Variants of a minibinder against a sigma factor 70 region 4 protein

The target was an RNA polymerase sigma factor 70 region 4 type 2 domain-containing protein from Sphingomonadaceae.

Target sequence: MTDKLPLRVFLRRGRRSLRRMTVLQRTIFFDIRMEDLSYAQLAERHGISAEQVEAEFAAALHIFLRTLYEPEPWWRRLSHRL

Starting binder sequence: SEEELLDLIHEFIQTIKKLLENIAKKKAGIDPKKAEKEIKKLFKRYAKLFKKIIDSYDELIGQPGNHQLKKYKA

A model of the two together, with the target as the first chain:
């Protein structure tokens, strides 16, 4: 409905998104929060190409966004309205 | 404040959308050098916002080791 998610919804859907990611994707998603990391530094750390790091990061971001904005089941909406 | 946390979350989400857009542009060969430069800038913003969100949530609940905090970080 709105562009902004309630905090409760963000936390619930964020956790769900993390469970949908591979171990590598989750690790990359969290590792980038470290200062000044690059694809090259992540590639060295994980023993893969920089191109694969970018692909895995993009996949993780796509899962994250899709999970955050997936439609609520109709019975859940009724419960909120009632 | 919860309002500041929600604003940080909104900015984080916008940053993620821009990252995906620029990664797609780079793969398509559309201004790839510009897209790569933008990706590097967005990486730094992503990392900064992610850290600020976690710090803001920890401060909001007021206690390290809170069970709700552990659920969030797990």
């Amino acid at each position: 409905m709105t562009d902004k998610l309630p905090l409760r919804v963000f936390l619930r859907r964020g956790r769900r998104s993390l469970r949908r990611m591979t171990v590598l994707q989750r690790t990359i998603f969290f590792d980038i929060r470290m200062e000044d990391l690059s694809y090259a530094q992540l590639a060295e750390r994980h023993g893969i190409s920089a191109e694969q790091v970018e692909a895995e990061f993009a996949a993780a971001l796509h899962i994250f966004l899709r999970t955050l904005y997936e439609p609520e089941p109709w019975w859940r909406r009724l419960s909120h309205r009632l | 404040s919860e309002e500041e946390l929600l604003d940080l979350i909104h900015e984080f989400i916008q940053t993620i959308k821009k990252l995906l857009e620029n990664i797609a542009k780079k793969k398509a060969g559309i201004d790839p050098k510009k897209a790569e430069k933008e990706i590097k800038k967005l990486f730094k913003r992503y990392a900064k916002l992610f850290k600020k969100i976690i710090d803001s949530y920890d401060e909001l609940i007021g206690q390290p080791g809170n069970h709700q905090l552990k659920k969030y970080k797990a």

No experiment stands behind the structures or binding outcomes given here; all are computed predictions.

1. The first mutant carried L60G, which removed a leucine side chain in the binder's second helix that only grazed target L7. The variant showed essentially unchanged predicted binding, and the starting sequence remained the best design so far. G60 made no lasting contact with the target, and binder H10 lost its packing against target K4. The leucine had probably been too peripheral to contribute much.

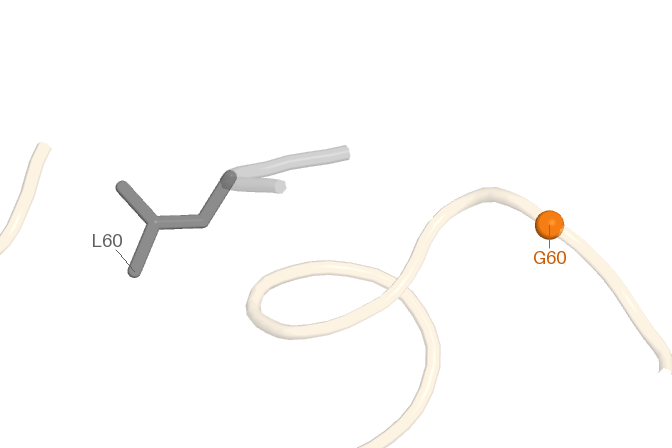
L60G, with the old binder laid onto the new pose, the old side chain in gray and the new residue in orange; target residues, blue in the close-ups, are too distant to be drawn here. Only one of the repeated predictions is pictured each time, with dashes for its possible hydrogen bonds; the discussion ignores those that don't recur across predictions.

2. The swap L5I altered a first-helix leucine that rested against target L7. When assessed computationally, the mutant performed like the best design so far and was not kept. I5 still met target L7, although binder I39 lost contact with target Y39. Leucine and isoleucine are equal in size and differ in branching, and this contact apparently accepted either shape.

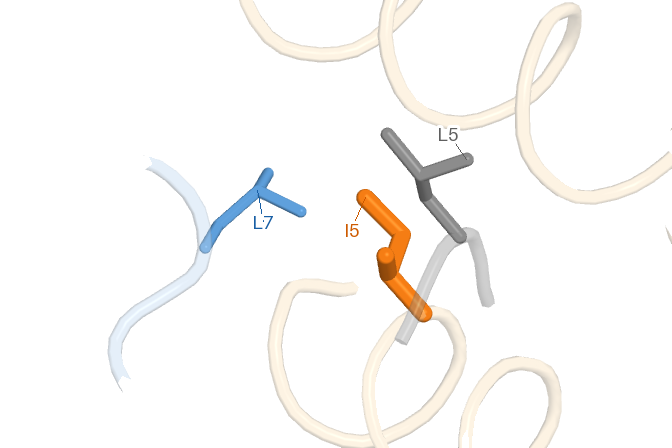
The L5I swap beside target L7.

3. This mutant combined L19I and K71Y. In the first helix, L19 lay against target F57 and L61, while K71 in the third helix had no regular partner on the target. The pair was about neutral with respect to predicted affinity and was set aside. I19 touched only target L61, and Y71 stayed out of the interface. Binder I39 and Y46 also lost their packing against target Y39 and F29, respectively. These contact losses did not explain the even result.

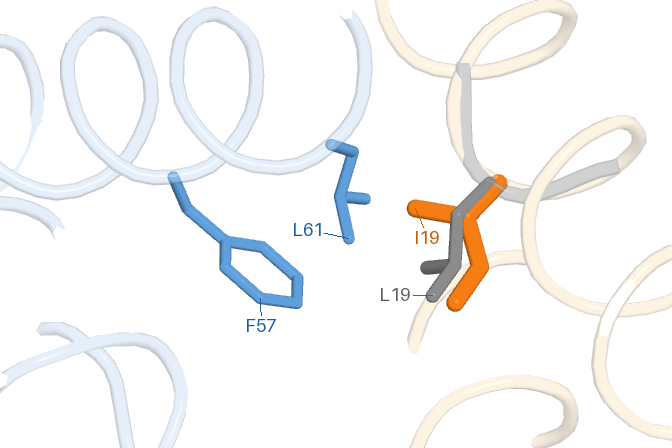
The L19I swap with target F57 and L61.

4. L6F and F50Y were made together. The first-helix L6 had touched target L7, and the second-helix F50 had sat among target F29, F30 and R33. With both swaps, the binder was expected to bind worse, so neither was kept. F6 met target K4 instead of L7, and Y50 retained only target R33. Elsewhere, binder I23 gained target F57 and binder Y46 gained target R33, while binder H10 lost target K4. The tyrosine hydroxyl may have been ill suited to a patch formed by two nonpolar rings, but the bulkier residue at position 6 could also have been responsible.

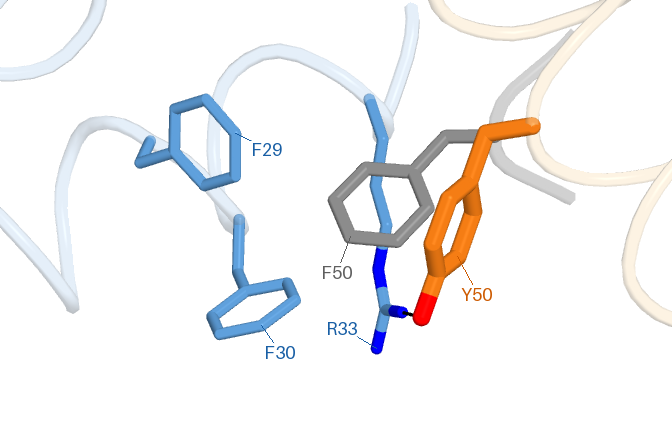
The F50Y swap with target F29, F30 and R33.

5. K17V replaced a first-helix lysine that leaned on target L65. The variant showed much the same predicted binding, and the lysine was retained. V17 also reached target L65, while binder I39 and Y46 stopped packing against target Y39 and F29. The lysine had presumably touched the leucine through its hydrocarbon stem, a role that valine could fill without a charge.

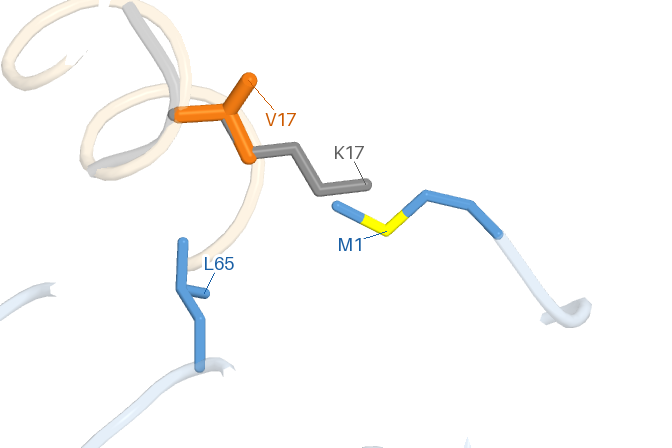
The K17V swap with target M1 and L65.

6. A47L enlarged a second-helix alanine that touched target R33. In the computed assessment, this binder performed on a par with the best design so far and did not replace it. L47 kept target R33 and also reached target I32. There seemed to be room for a larger nonpolar side chain, but the added contact brought no evident benefit.

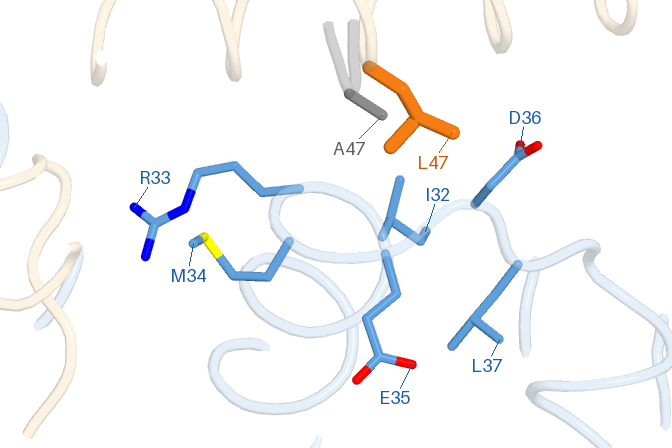
The A47L swap with target I32, R33, M34, E35, D36 and L37.

7. L19I was next made alone, again changing the leucine that lay against target F57 and L61. The swap was roughly neutral for modelled affinity and was not carried forward. As in mutant 3, I19 kept target L61 but not F57, and binder I39 and Y46 lost their packing against target Y39 and F29. This time binder Y46 gained target R33. An equally large hydrophobic side chain appeared to be an adequate substitute.

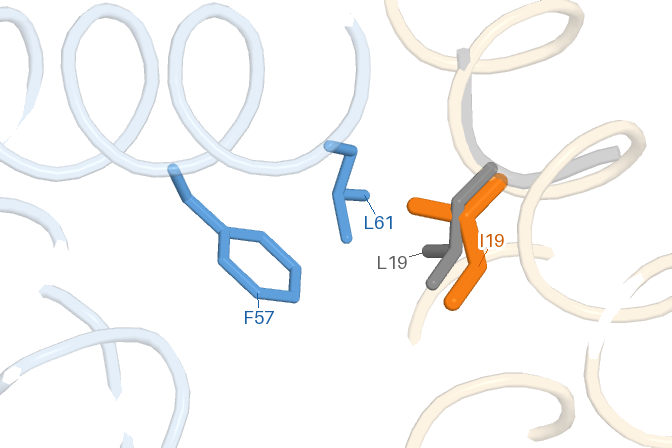
L19I as a single swap, with target F57 and L61.

8. L6V and F43T reduced the size of two side chains. L6 had touched target L7, and F43 in the second helix had lain against target I32, Y39 and F57. With these swaps, the binder was predicted to bind better, and it became the best design so far. T43 formed a hydrogen bond to target Y39, V6 met target K4, and binder E2 took up contact with target L7. A small hydroxyl-bearing residue may have suited the target's tyrosine better than a bulky ring did. The rearrangement near the binder's N-terminus could equally have helped, since neither swap was tested alone.

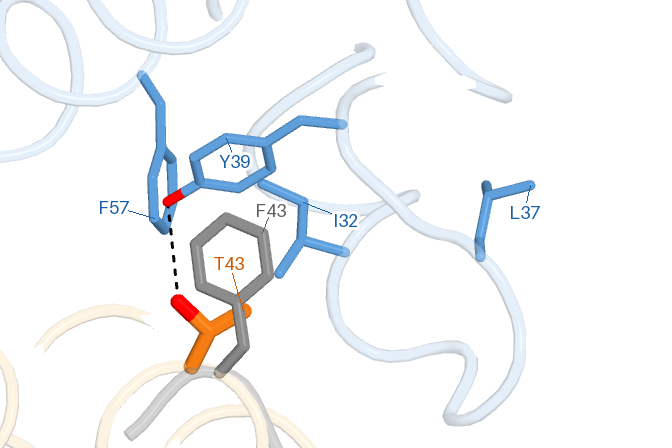
The F43T swap with target I32, L37, Y39 and F57.

9. On this new background, I23E put a glutamate in place of a first-helix isoleucine that rested on target E54 and A58. The variant showed far poorer predicted binding and was dropped. It could not be placed reliably on the target, so no new contacts could be read. A likely cause was that the carboxylate would have faced the like charge of target E54, while also giving up water to sit against the nonpolar target A58.

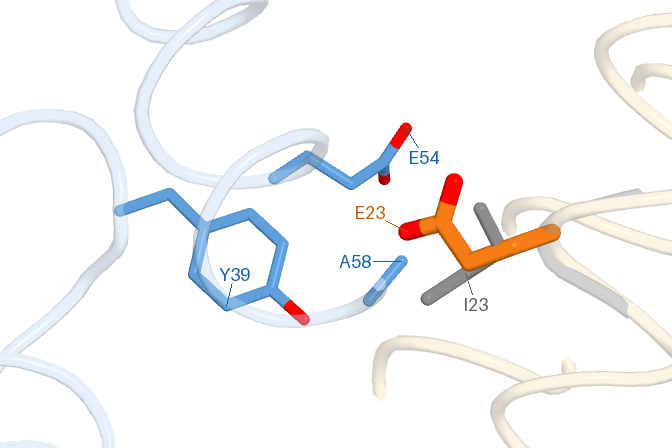
The I23E variant laid onto the earlier design's pose, with target Y39, E54 and A58.

10. I54E made the same chemical change in the second helix, at an isoleucine that only brushed target R33. The mutant was computed to perform like the best design so far and was not adopted. E54 formed a salt bridge with target R33. Ion pairs at the edge of an interface often yield little, because both partners are already well solvated by water, and that may have been the case here.

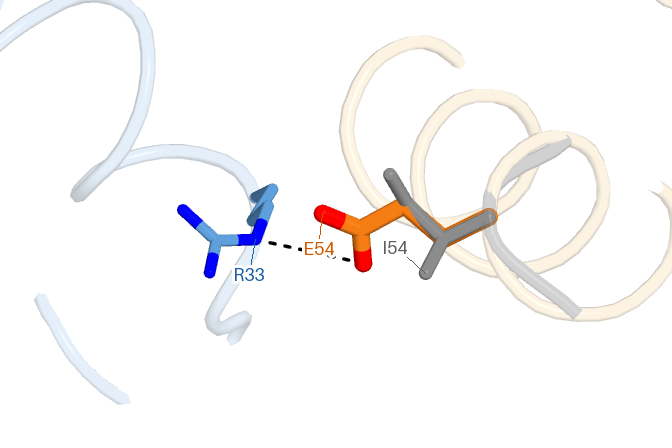
The I54E swap beside target R33.

11. I13V was paired with F50L. In the first helix, I13 had touched target L68 and Y69, while binder F50 had met target F29, F30 and R33. The two swaps reduced predicted affinity and were discarded. V13 kept target Y69 but lost L68, and L50 kept target F30 and R33 but lost F29, which binder F12 now touched. Each smaller side chain probably left some hydrophobic surface less well covered. Both mutants altered at position 50 had lost its contact with target F29 and fared worse, although each carried a second swap that could have shared the blame.

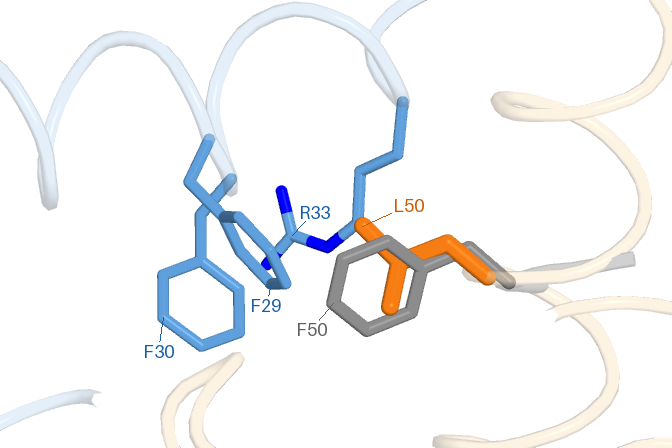
The F50L swap with target F29, F30 and R33.

12. V6I added one carbon to the valine introduced in mutant 8, which lay against target K4. With this swap, the binder was expected to bind about equally well, so the valine stayed. I6 had the same partner, target K4. Either β-branched residue seemed sufficient to lie along the lysine.

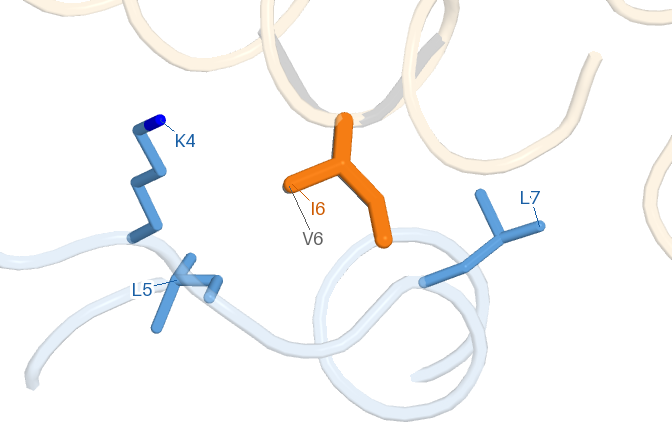
The V6I swap with target K4, L5 and L7.

13. Y72F removed the hydroxyl from a third-helix tyrosine that touched target L11 in the best design so far. The variant showed no appreciable change in predicted binding, and the tyrosine was retained. F72 had no persistent contact with the target, which suggested that the contact with target L11 was worth little in this background.

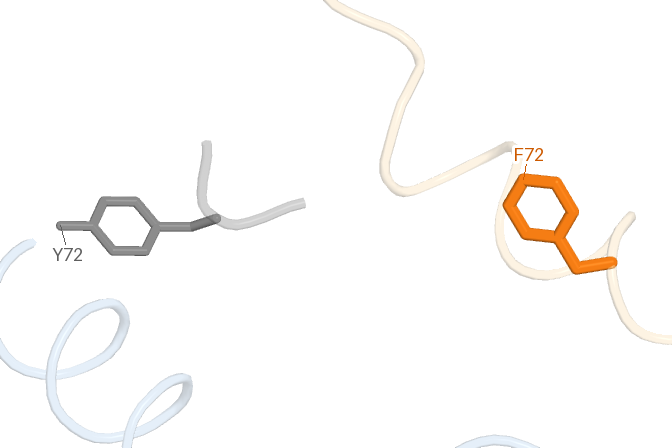
Y72F, with the old binder laid onto the new pose and no target residue near enough to be drawn.

14. L19A and Y72R were introduced together, changing the leucine that met target F57 and L61 and the tyrosine that met target L11. In the prediction, this mutant fell far short of the best design so far and was rejected. No dependable model of the complex emerged. Alanine at position 19 may have left a hydrophobic gap that isoleucine had been large enough to fill, and arginine at position 72 may have been repelled by target R12 and R15. The two effects could not be separated.

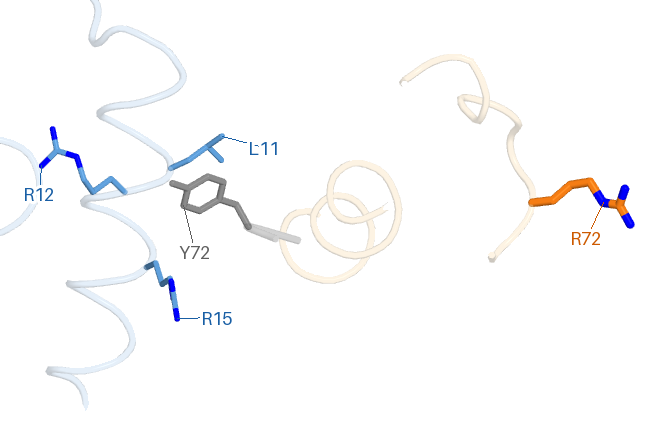
Y72R, with the variant laid onto the earlier design's pose and target L11, R12 and R15 drawn.

15. K70L replaced a third-helix lysine that had no settled contact with the target. The swap enhanced predicted affinity, and the mutant became the best design so far. L70 lay against target F30. In addition, binder I13 gained target L5, and binder Y72 gained target R26. Leucine probably offered the phenylalanine ring a nonpolar partner where the charged lysine had not, helping to engage the third helix.

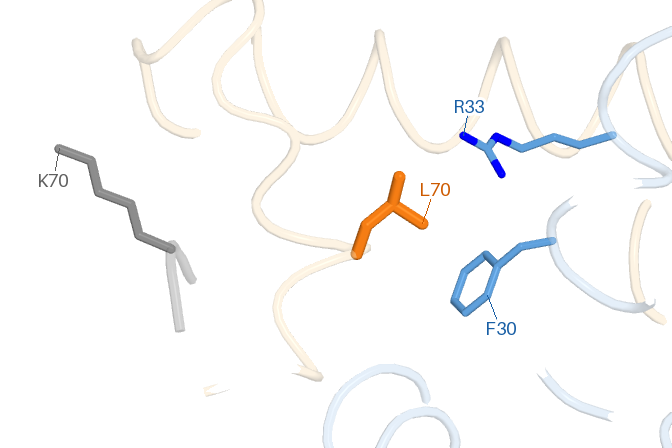
K70L, with the old binder laid onto the new pose and target F30 and R33 drawn.

16. With L70 in place, K73W changed another third-helix lysine that lacked a regular partner on the target. The resulting binder was predicted to bind better and took over as the best design so far. W73 nestled among target F10, G14, R15, L18, F30 and F64 and formed a hydrogen bond to the backbone of target L11. Its neighbor Y72 left target R26, settled against target L11 and R15, and made a backbone hydrogen bond with the latter. Binder K17 lost contact with target L65. The absence of a side chain at target G14 plausibly left a hollow that the broad indole ring could fill, burying nonpolar surface while supplying a hydrogen-bond donor.

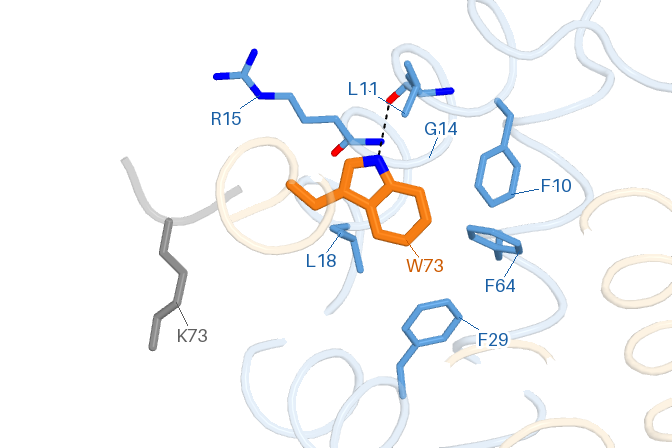
K73W, with the old binder laid onto the new pose and target F10, L11, G14, R15, L18, F29 and F64 drawn.

17. L19I was tried again in the tryptophan-bearing design, where L19 still touched target F57 and L61. The variant showed nearly unchanged predicted binding, and the leucine was kept. This time I19 held both contacts, although binder T43 lost its hydrogen bond to target Y39. The result agreed with the earlier tolerance of isoleucine. It also suggested that this hydrogen bond was dispensable here, a reason for caution in crediting it with the gain in mutant 8.

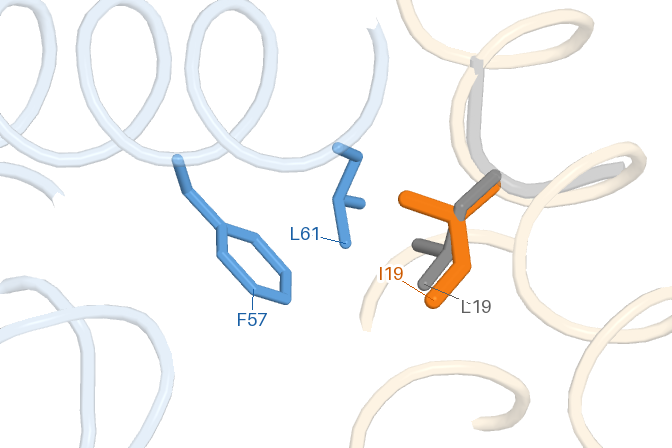
The L19I swap with target F57 and L61 drawn alongside.

The best design overall was mutant 16, which carried L6V, F43T, K70L and K73W. It was predicted to bind far better than the starting design, and its interface was modelled with confidence.

Final binder sequence: SEEELVDLIHEFIQTIKKLLENIAKKKAGIDPKKAEKEIKKLTKRYAKLFKKIIDSYDELIGQPGNHQLLKYWA

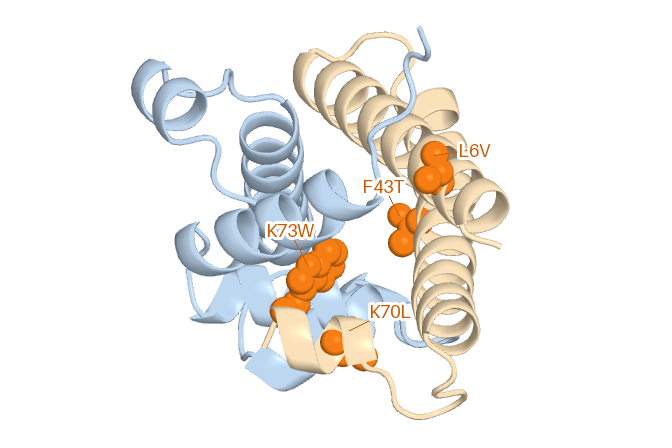
The whole final complex, with the target in pale blue, the binder in pale orange and the side chains that differ from the start as orange spheres.

The predictions favored a binder that covered the target's nonpolar helical surface with side chains of matching size. In the first helix, F12, I13, I16, L19, L20 and I23 formed a hydrophobic ridge against a stretch that included target F57, A58, L61, F64, L65, L68 and Y69. Salt bridges flanked it, from binder D7 to target K4 and from binder K26 to target E54. Position 19 accepted leucine or isoleucine. In the second helix, the aromatic Y46 and F50 covered the region around target F29, and threonine at position 43 was favored jointly with valine at position 6, where isoleucine also served. The gains traceable to single swaps lay in the third helix: a leucine at position 70 against target F30, and a tryptophan at position 73 in the pocket around target G14.

The predictions argued most clearly against a negative charge at binder position 23, beside target E54. They also disfavored alanine at 19 combined with arginine at 72, and the replacement of F50 either by tyrosine alongside L6F or by leucine alongside I13V. A larger side chain at position 47 or a salt bridge from position 54 added contacts without improving predicted binding. What the models rewarded most clearly was keeping the hydrophobic ridge intact while turning unengaged lysines into nonpolar residues, provided those residues reached a complementary patch on the target.